# A helical minibinder against a putative hemerythrin domain

The starting design was an 87-residue helical minibinder, modelled against a putative hemerythrin HHE cation binding region from Alphaproteobacteria.

Target sequence: MDTYPWSEAYATGNWVIDTQHRRLLELASLLAAALDEGRSDEIAEQAMSALESYVRFHFAEEEAFLASIRAPSLAKHRRVHASLTLDVEAMRFNLVARYPGVGEQLARWVTNCLVPHMVKEDMAAVAATGSKGSRPRPAAAGECTL

Starting binder sequence: DSDEELEEKPKEYDELEEKFLKKVEKILKGGASEEDEEELKKLFDKLIDKAEEIEDDDDGGYYYKWLIEWAIAALRIAMALLRKRRR

This is the structural model for those sequences.
């Protein structure tokens, strides 16, 4: 069974953001388990709702936090967030249209697109504050295929 | 002008969430019992009640809106996995 453990390397120092990131990793583990057992479509609506809420509310909280610390990569984060939001909207359309396999699509998208983005955001936020002395990493989340 | 310091991290919420997460992880690993299922449902109810109480203060609204949806999804997925594995 694939798991997505929390690492202190992902910590931004903002307990709201860090809690939301930890919950994303738990959701990723649940989706991986559902995919392994062939149950992704059974739970597709619940997964979709959680991911829609993530892109709507968590991205807003994170962008406000990055703005508050004047993160140099904020514009890049907003662009990546907009792309991820469009992916979620496309998968919602597929679910409404009753295309098969949307649960599997969600689970793979979380693993391939969303979690990697979350990991990279933590490093950028820490570097922007200068608290660790690290340079910001320039990489945004890579291209993702739905 | 809200910021993350308007609300302290609630200890009671944090403790409930950790207990809920431990039950979810136990279900993922396949070791959960019928008693764990009942406890998960009770923890879920308490967690949602506490999150909604905090959300009504407006300063934590976006933070807890995602967590509420996450908890619903986690419960439903965990229950689906638990019921099938016990058979």
């Amino acid at each position: 069974m694939d798991t997505y453990p929390w690492s202190e390397a992902y910590a931004t120092g903002n307990w709201v953001i860090d809690t939301q990131h930890r919950r994303l990793l738990e959701l990723a583990s649940l989706l991986a388990a559902a995919l392994d057992e062939g149950r992704s479509d059974e739970i597709a609506e619940q997964a979709m709702s959680a991911l829609e809420s993530y892109v709507r509310f968590h991205f807003a909280e994170e962008e406000a936090f990055l703005a508050s610390i004047r993160a140099p990569s904020l514009a890049k984060h907003r662009r990546v967030h907009a792309s991820l939001t469009l992916d979620v909207e496309a998968m919602r359309f597929n679910l409404v249209a009753r295309y098969p396999g949307v649960g599997e699509q969600l689970a793979r998208w979380v693993t391939n697109c969303l979690v990697p983005h979350m990991v990279k955001e933590d490093m950028a936020a820490v570097a922007a504050t200068g608290s660790k002395g690290s340079r910001p990493r320039p990489a945004a989340a890579g291209e993702c295929t739905l | 002008d809200s910021d993350e310091e308007l609300e302290e991290k609630p200890k009671e919420y944090d403790e409930l969430e950790e207990k809920f997460l431990k039950k979810v992880e136990k279900i993922l690993k396949g070791g959960a019992s019928e008693e764990d299922e009942e406890e998960l449902k009770k923890l879920f109810d308490k967690l949602i009640d506490k999150a909604e109480e905090i959300e009504d203060d407006d300063d934590g609204g976006y933070y807890y809106k995602w967590l509420i949806e996450w908890a619903i999804a986690a419960l439903r997925i965990a229950m689906a996995l638990l019921r099938k594995r016990r058979r």

The binder lay against the target's helices, mainly through its own second and fourth helices. In helix 4, W66 rested among target Q20, R23, A50, S53 and Y54, while I77 met target L30 and I43. The preceding loop placed Y62 and Y63 on the target. Binder E17 in helix 2 formed a salt bridge with target R23, and binder R85, near the C terminus, formed another with target E37.

All structures and binding effects described here were predicted by computation, with no experimental measurements.

## Design 1: K9->V + W66->Y

With K9->V + W66->Y, predicted affinity fell. In helix 2, valine barely reached target W15, against which lysine had rested. In helix 4, tyrosine hydrogen-bonded to target Q20 and touched F57, but gave up tryptophan's packing on target R23, A50, S53 and Y54. The smaller ring may have covered this patch less well, although either mutation could have been responsible. The starting design remained the running best.

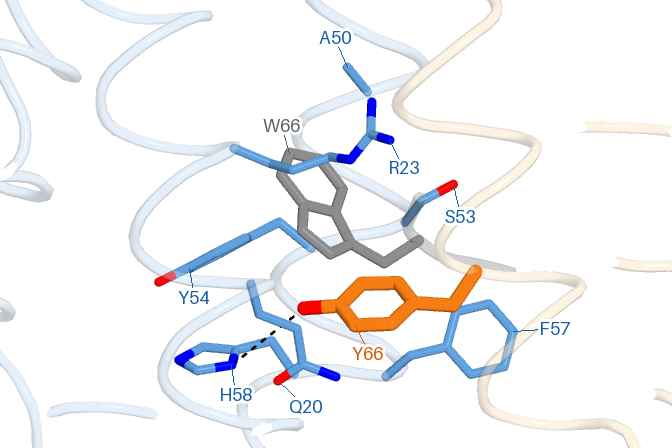
W66->Y beside target Q20, R23, Y54 and F57, with the old side chain in gray, the new one in orange and target residues in blue. Each close-up shows one of several predicted models, with close polar atoms joined by dashes; the text counts only contacts that most of the models share.

## Design 2: W66->F + E69->F

The pair W66->F + E69->F came out behind in the prediction and was dropped. The binder shifted, and both helix 4 phenylalanines touched target F57. Binder F69 kept glutamate's contact with target S53, whereas F66 lost target A50 and S53. Extra aromatic surface apparently did not compensate for replacing tryptophan and glutamate.

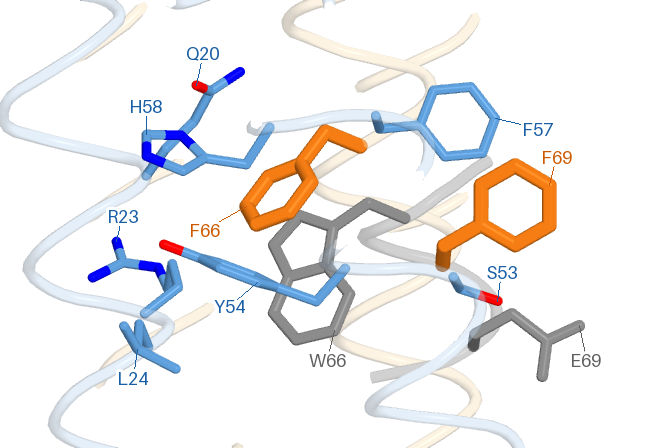
W66->F + E69->F near target Q20, S53, Y54 and F57.

## Design 3: K9->M + L81->W

K9->M + L81->W was computed to be strongly unfavorable and was discarded. Binder K9 had lain against target W15, and L81, late in helix 4, against target A33 and E37. The variant had no reliable docking arrangement, so its contacts could not be read. Tryptophan may have been too bulky there, but methionine could also have contributed.

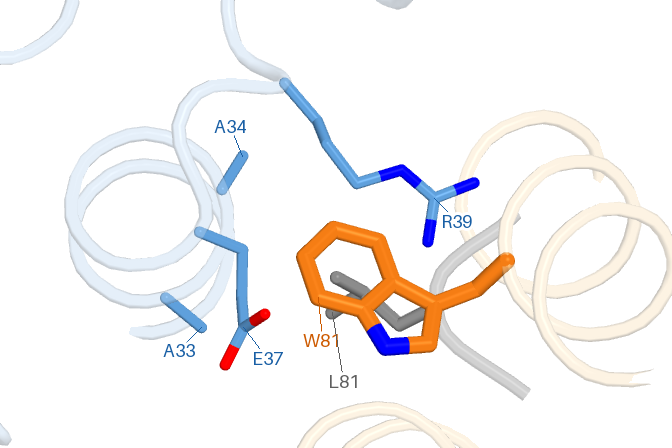
L81->W with target A33, A34, E37 and R39.

## Design 4: K9->R

K9->R left predicted affinity essentially unchanged, and the starting design stayed the running best. Arginine, like lysine a long, positively charged side chain, still rested on target W15. It came near the like charge of target R23, while a similar encounter between binder K84 and target R39 disappeared.

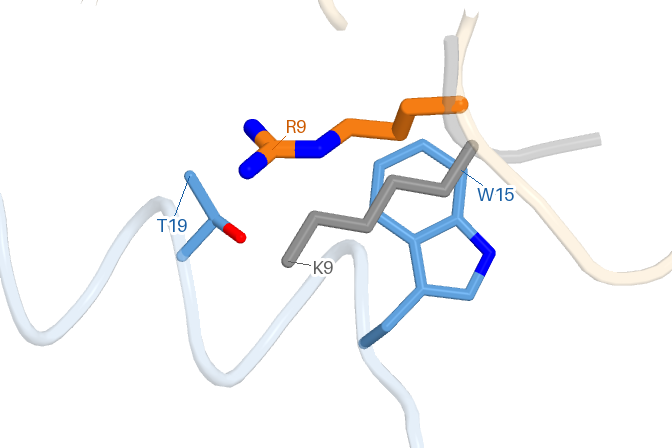
K9->R beside target W15 and T19.

## Design 5: L67->Q + W70->V

L67->Q + W70->V was expected to enhance affinity and became the running best. In helix 4, leucine had touched target T19 and R23, whereas glutamine met target Q20. Tryptophan had packed on target R23 and E26 and hydrogen-bonded to the R23 backbone; valine instead touched target A50.

The binder shifted, gaining a salt bridge from its D14 to target R23 and losing the contact between its K9 and target W15. Removing a large ring may have let the helix settle differently, with polar glutamine suiting a polar neighbor, but the two effects were not separated.

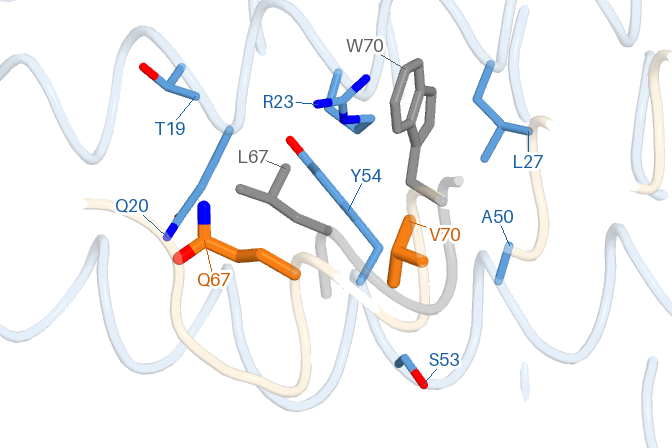
L67->Q + W70->V among target Q20, R23, L27 and A50.

## Design 6: A80->G

A80->G was computed to be about neutral and was not retained. Both residues, late in helix 4, hydrogen-bonded to target R39 through their backbone. Such a bond needs no side chain, which probably explained why the methyl group was dispensable.

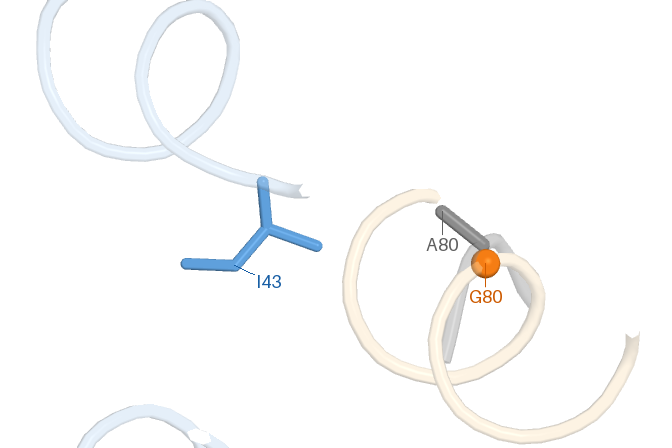
A80->G near target I43.

## Design 7: V24->A + I77->L

Predicted affinity fell sharply with V24->A + I77->L, and both were dropped. Binder V24 in helix 2 had only grazed target L30, while I77 in helix 4 had packed on target I43, Q46 and A47. The variant could not be placed with confidence. Leucine's different branching may have spoiled the fit, or alanine may have weakened the binder's own packing.

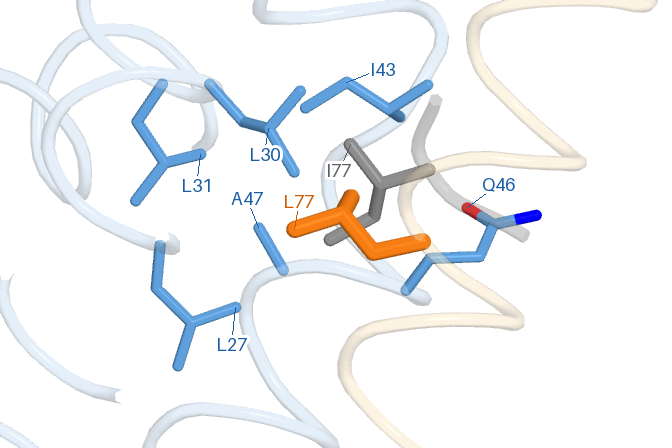
I77->L among target L30, I43, Q46 and A47.

## Design 8: A73->L + A74->S

A73->L + A74->S came out ahead in the prediction, and both helix 4 mutations joined the running best. Alanine 73 had barely reached target Q46 and A50; leucine packed against both and against target S49. Serine 74 brushed target L27 and L30, little more than alanine had done. Elsewhere, binder Y13 gained contact with target R23. Leucine filling spare room was the likelier explanation, though it was not tested alone.

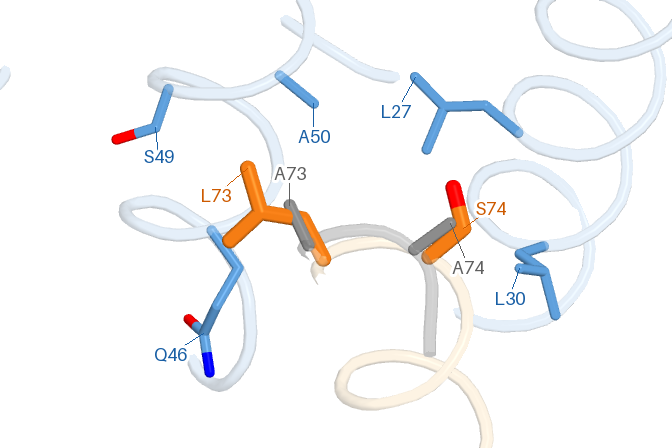
A73->L + A74->S facing target L27, L30, Q46, S49 and A50.

## Design 9: E17->F + S74->V

E17->F + S74->V was expected to reduce affinity and was not kept. In helix 2, phenylalanine lay against target R23 and E26, removing glutamate's possible repulsion with E26 but also its salt bridge to R23. Valine lost serine's faint contacts with target L27 and L30. The salt bridge may have been worth more than the new packing, although valine's share was unresolved.

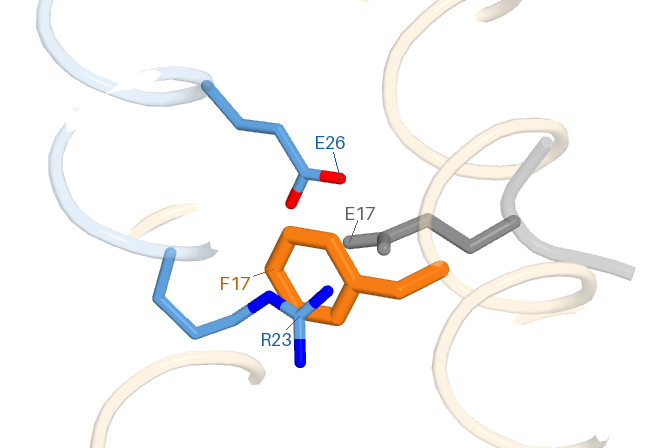
E17->F beside target R23 and E26.

## Design 10: Y63->F

The single mutation Y63->F was computed to be unfavorable, so tyrosine stayed. This loop residue still packed on target T19 but no longer hydrogen-bonded to target R23, and binder A78 lost touch with target L30. Because only a hydroxyl group had been removed, its bond to the arginine was the probable source of the difference.

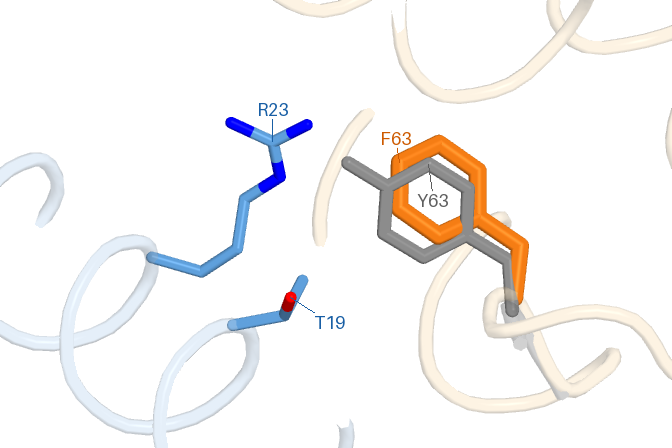
Y63->F beside target T19 and R23.

## Design 11: Y13->E + V24->Y

Y13->E + V24->Y came out far behind in the prediction and was discarded. Both lay in helix 2. Tyrosine 13 had rested on target R23, but glutamate found no stable partner, despite a charge complementary to arginine. Valine 24 had grazed target M1, whereas the larger tyrosine packed on target E26. The salt bridge from binder D14 to target R23 also vanished, suggesting that the pair disturbed the network around that arginine.

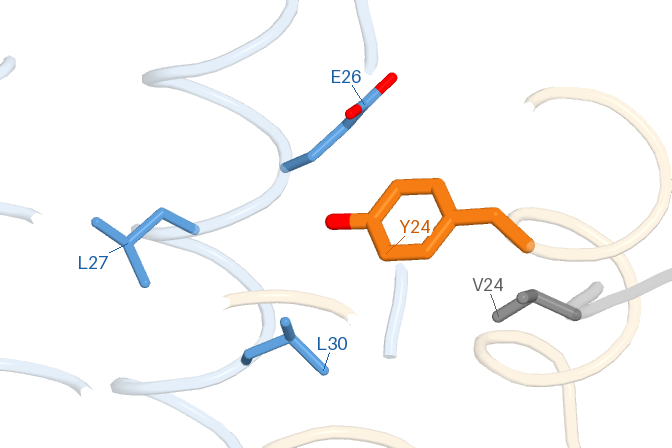
V24->Y near target E26, L27 and L30, with the old binder laid onto the new pose.

## Design 12: L28->I + K84->L

L28->I + K84->L was expected to reduce affinity greatly, and neither was carried forward. Binder L28 in helix 2 had packed on target M1, and K84 in the terminal loop had only skimmed target R39. No dependable pose emerged, and those modest contacts did not explain so large a loss.

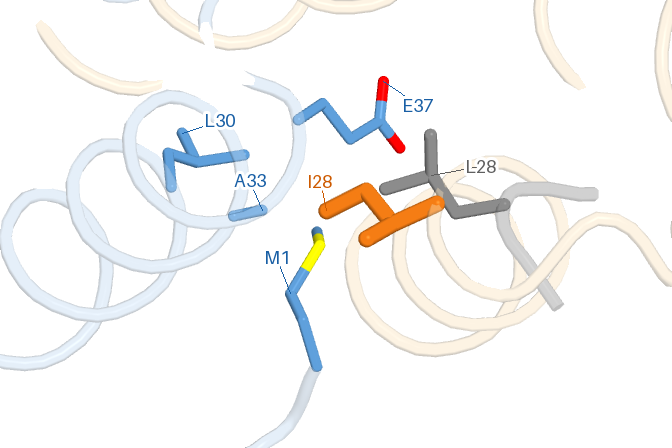
L28->I near target M1, L30, A33 and E37, with the variant laid onto the earlier design's pose.

## Design 13: L81->I

Predicted affinity rose with L81->I, which became part of the running best. Leucine had touched target A34 and made a backbone hydrogen bond to target R39. Isoleucine gave up that bond but packed across target A33, A34 and E37. Binder L28 also reached target E37, while binder A78 lost target L30. Since the two isomers are the same size, branching closer to the backbone presumably suited this surface better.

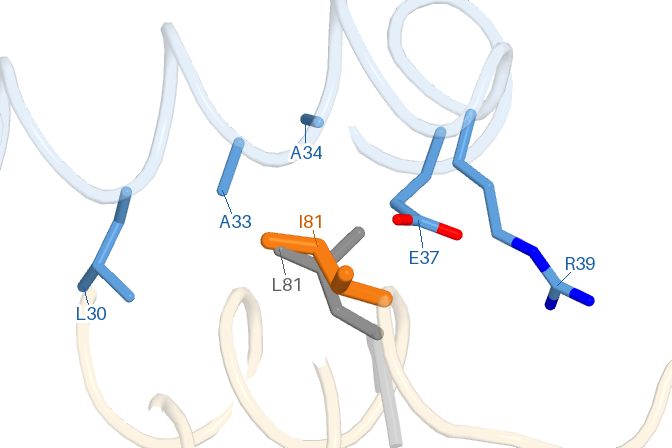
L81->I against target A33, A34, E37 and R39.

## Design 14: P10->R + Y62->E

With P10->R + Y62->E, predicted affinity fell steeply, leaving the running best unchanged. In helix 2, arginine reached target W15, where proline had made no lasting contact. The loop tyrosine had packed on that same tryptophan, but glutamate merely brushed target F57. The binder moved, and its Y63 lost the hydrogen bond to target R23. Arginine may have been a poor substitute for aromatic packing, although removing proline could also have mattered.

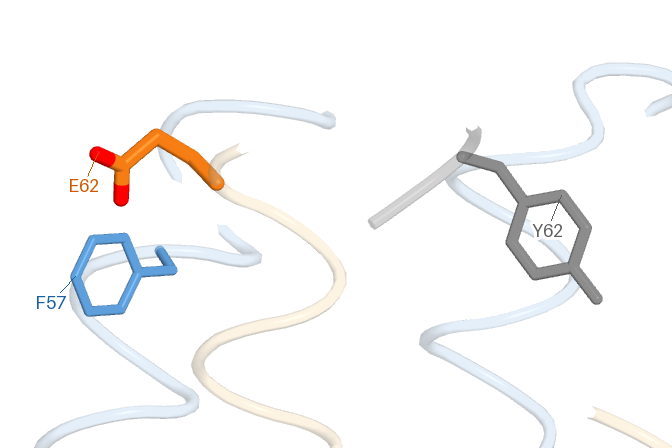
Y62->E near target F57, with the old binder laid onto the new pose.

## Design 15: Q67->N

Q67->N was computed to be highly unfavorable, and glutamine was retained. Asparagine has the same amide on a chain one carbon shorter, and it touched target R23 instead of Q20. The pose shifted, breaking the hydrogen bond from binder Y63 to target R23, and a new one from binder E69 to target S53 did not make up the loss. Reach, and not polarity alone, seemed to matter here.

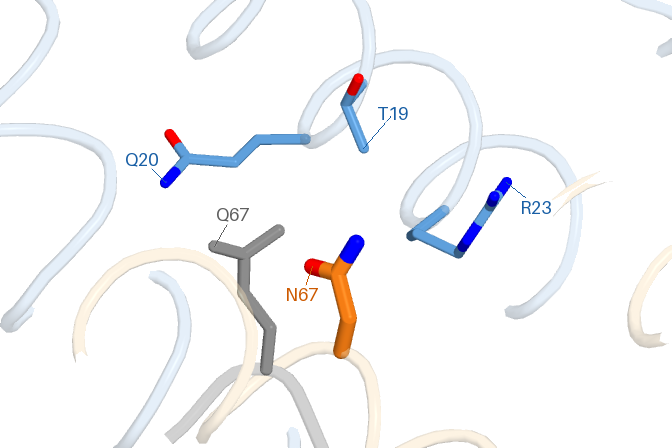
Q67->N among target T19, Q20 and R23.

## Design 16: Y62->F + A80->P

Y62->F + A80->P finished far behind in the prediction and was dropped, with no trustworthy bound arrangement. Binder Y62 had packed on target W15, and A80 had made a backbone hydrogen bond to target R39. Proline lacks a backbone NH and tends to distort helices, making it the likelier cause, but the loss of tyrosine's hydroxyl could not be excluded.

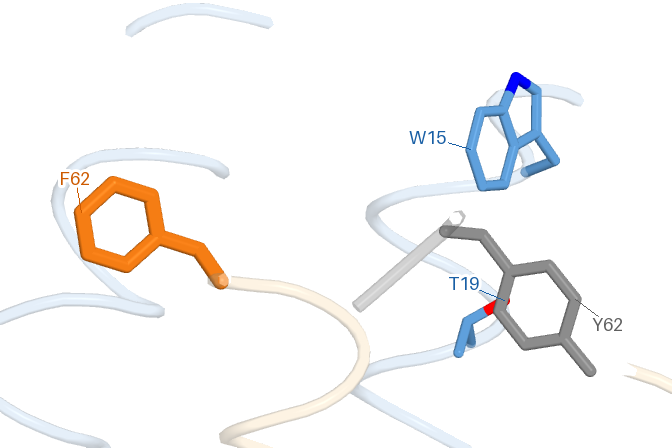
Y62->F near target W15 and T19, with the variant laid onto the earlier design's pose.

## What the predictions favored

Design 13 was the best overall, carrying L67->Q + W70->V + A73->L + A74->S + L81->I. It came out far ahead of the start in the prediction, with a confidently modelled interface.

Final binder sequence: DSDEELEEKPKEYDELEEKFLKKVEKILKGGASEEDEEELKKLFDKLIDKAEEIEDDDDGGYYYKWQIEVAILSLRIAMAILRKRRR

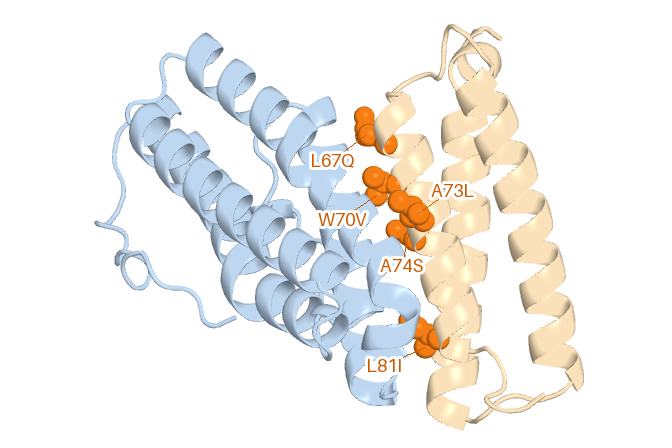
The final complex, with the target in pale blue, the binder in pale orange and side chains that differ from the start as orange spheres.

The predictions favored a binder whose helix 4 carried closely fitted side chains. W66 supplied a broad ring against target Q20, S53, Y54, F57 and H58, and Q67 an amide long enough to reach target Q20. Aliphatic residues continued the interface: compact V70 at target A50 and Y54, L73 at target Q46, S49 and A50, I77 at target I43 and A47, and I81 at target A33, A34 and E37.

Around target R23, the models favored the binder's acidic D14 and E17, the ring of Y13 and the hydroxyl of Y63. Binder Y62 offered a ring to target W15, and position 80 bonded to target R39 through its backbone, accepting alanine or glycine.

The clearest changes to avoid, each unfavorable alone in the prediction, were shortening binder Q67 and removing the hydroxyl of Y63. Smaller rings at binder position 66, leucine at 77, proline at 80, tryptophan at 81 and glutamate at 13 or 62 were also disfavored, though only in combination with other mutations.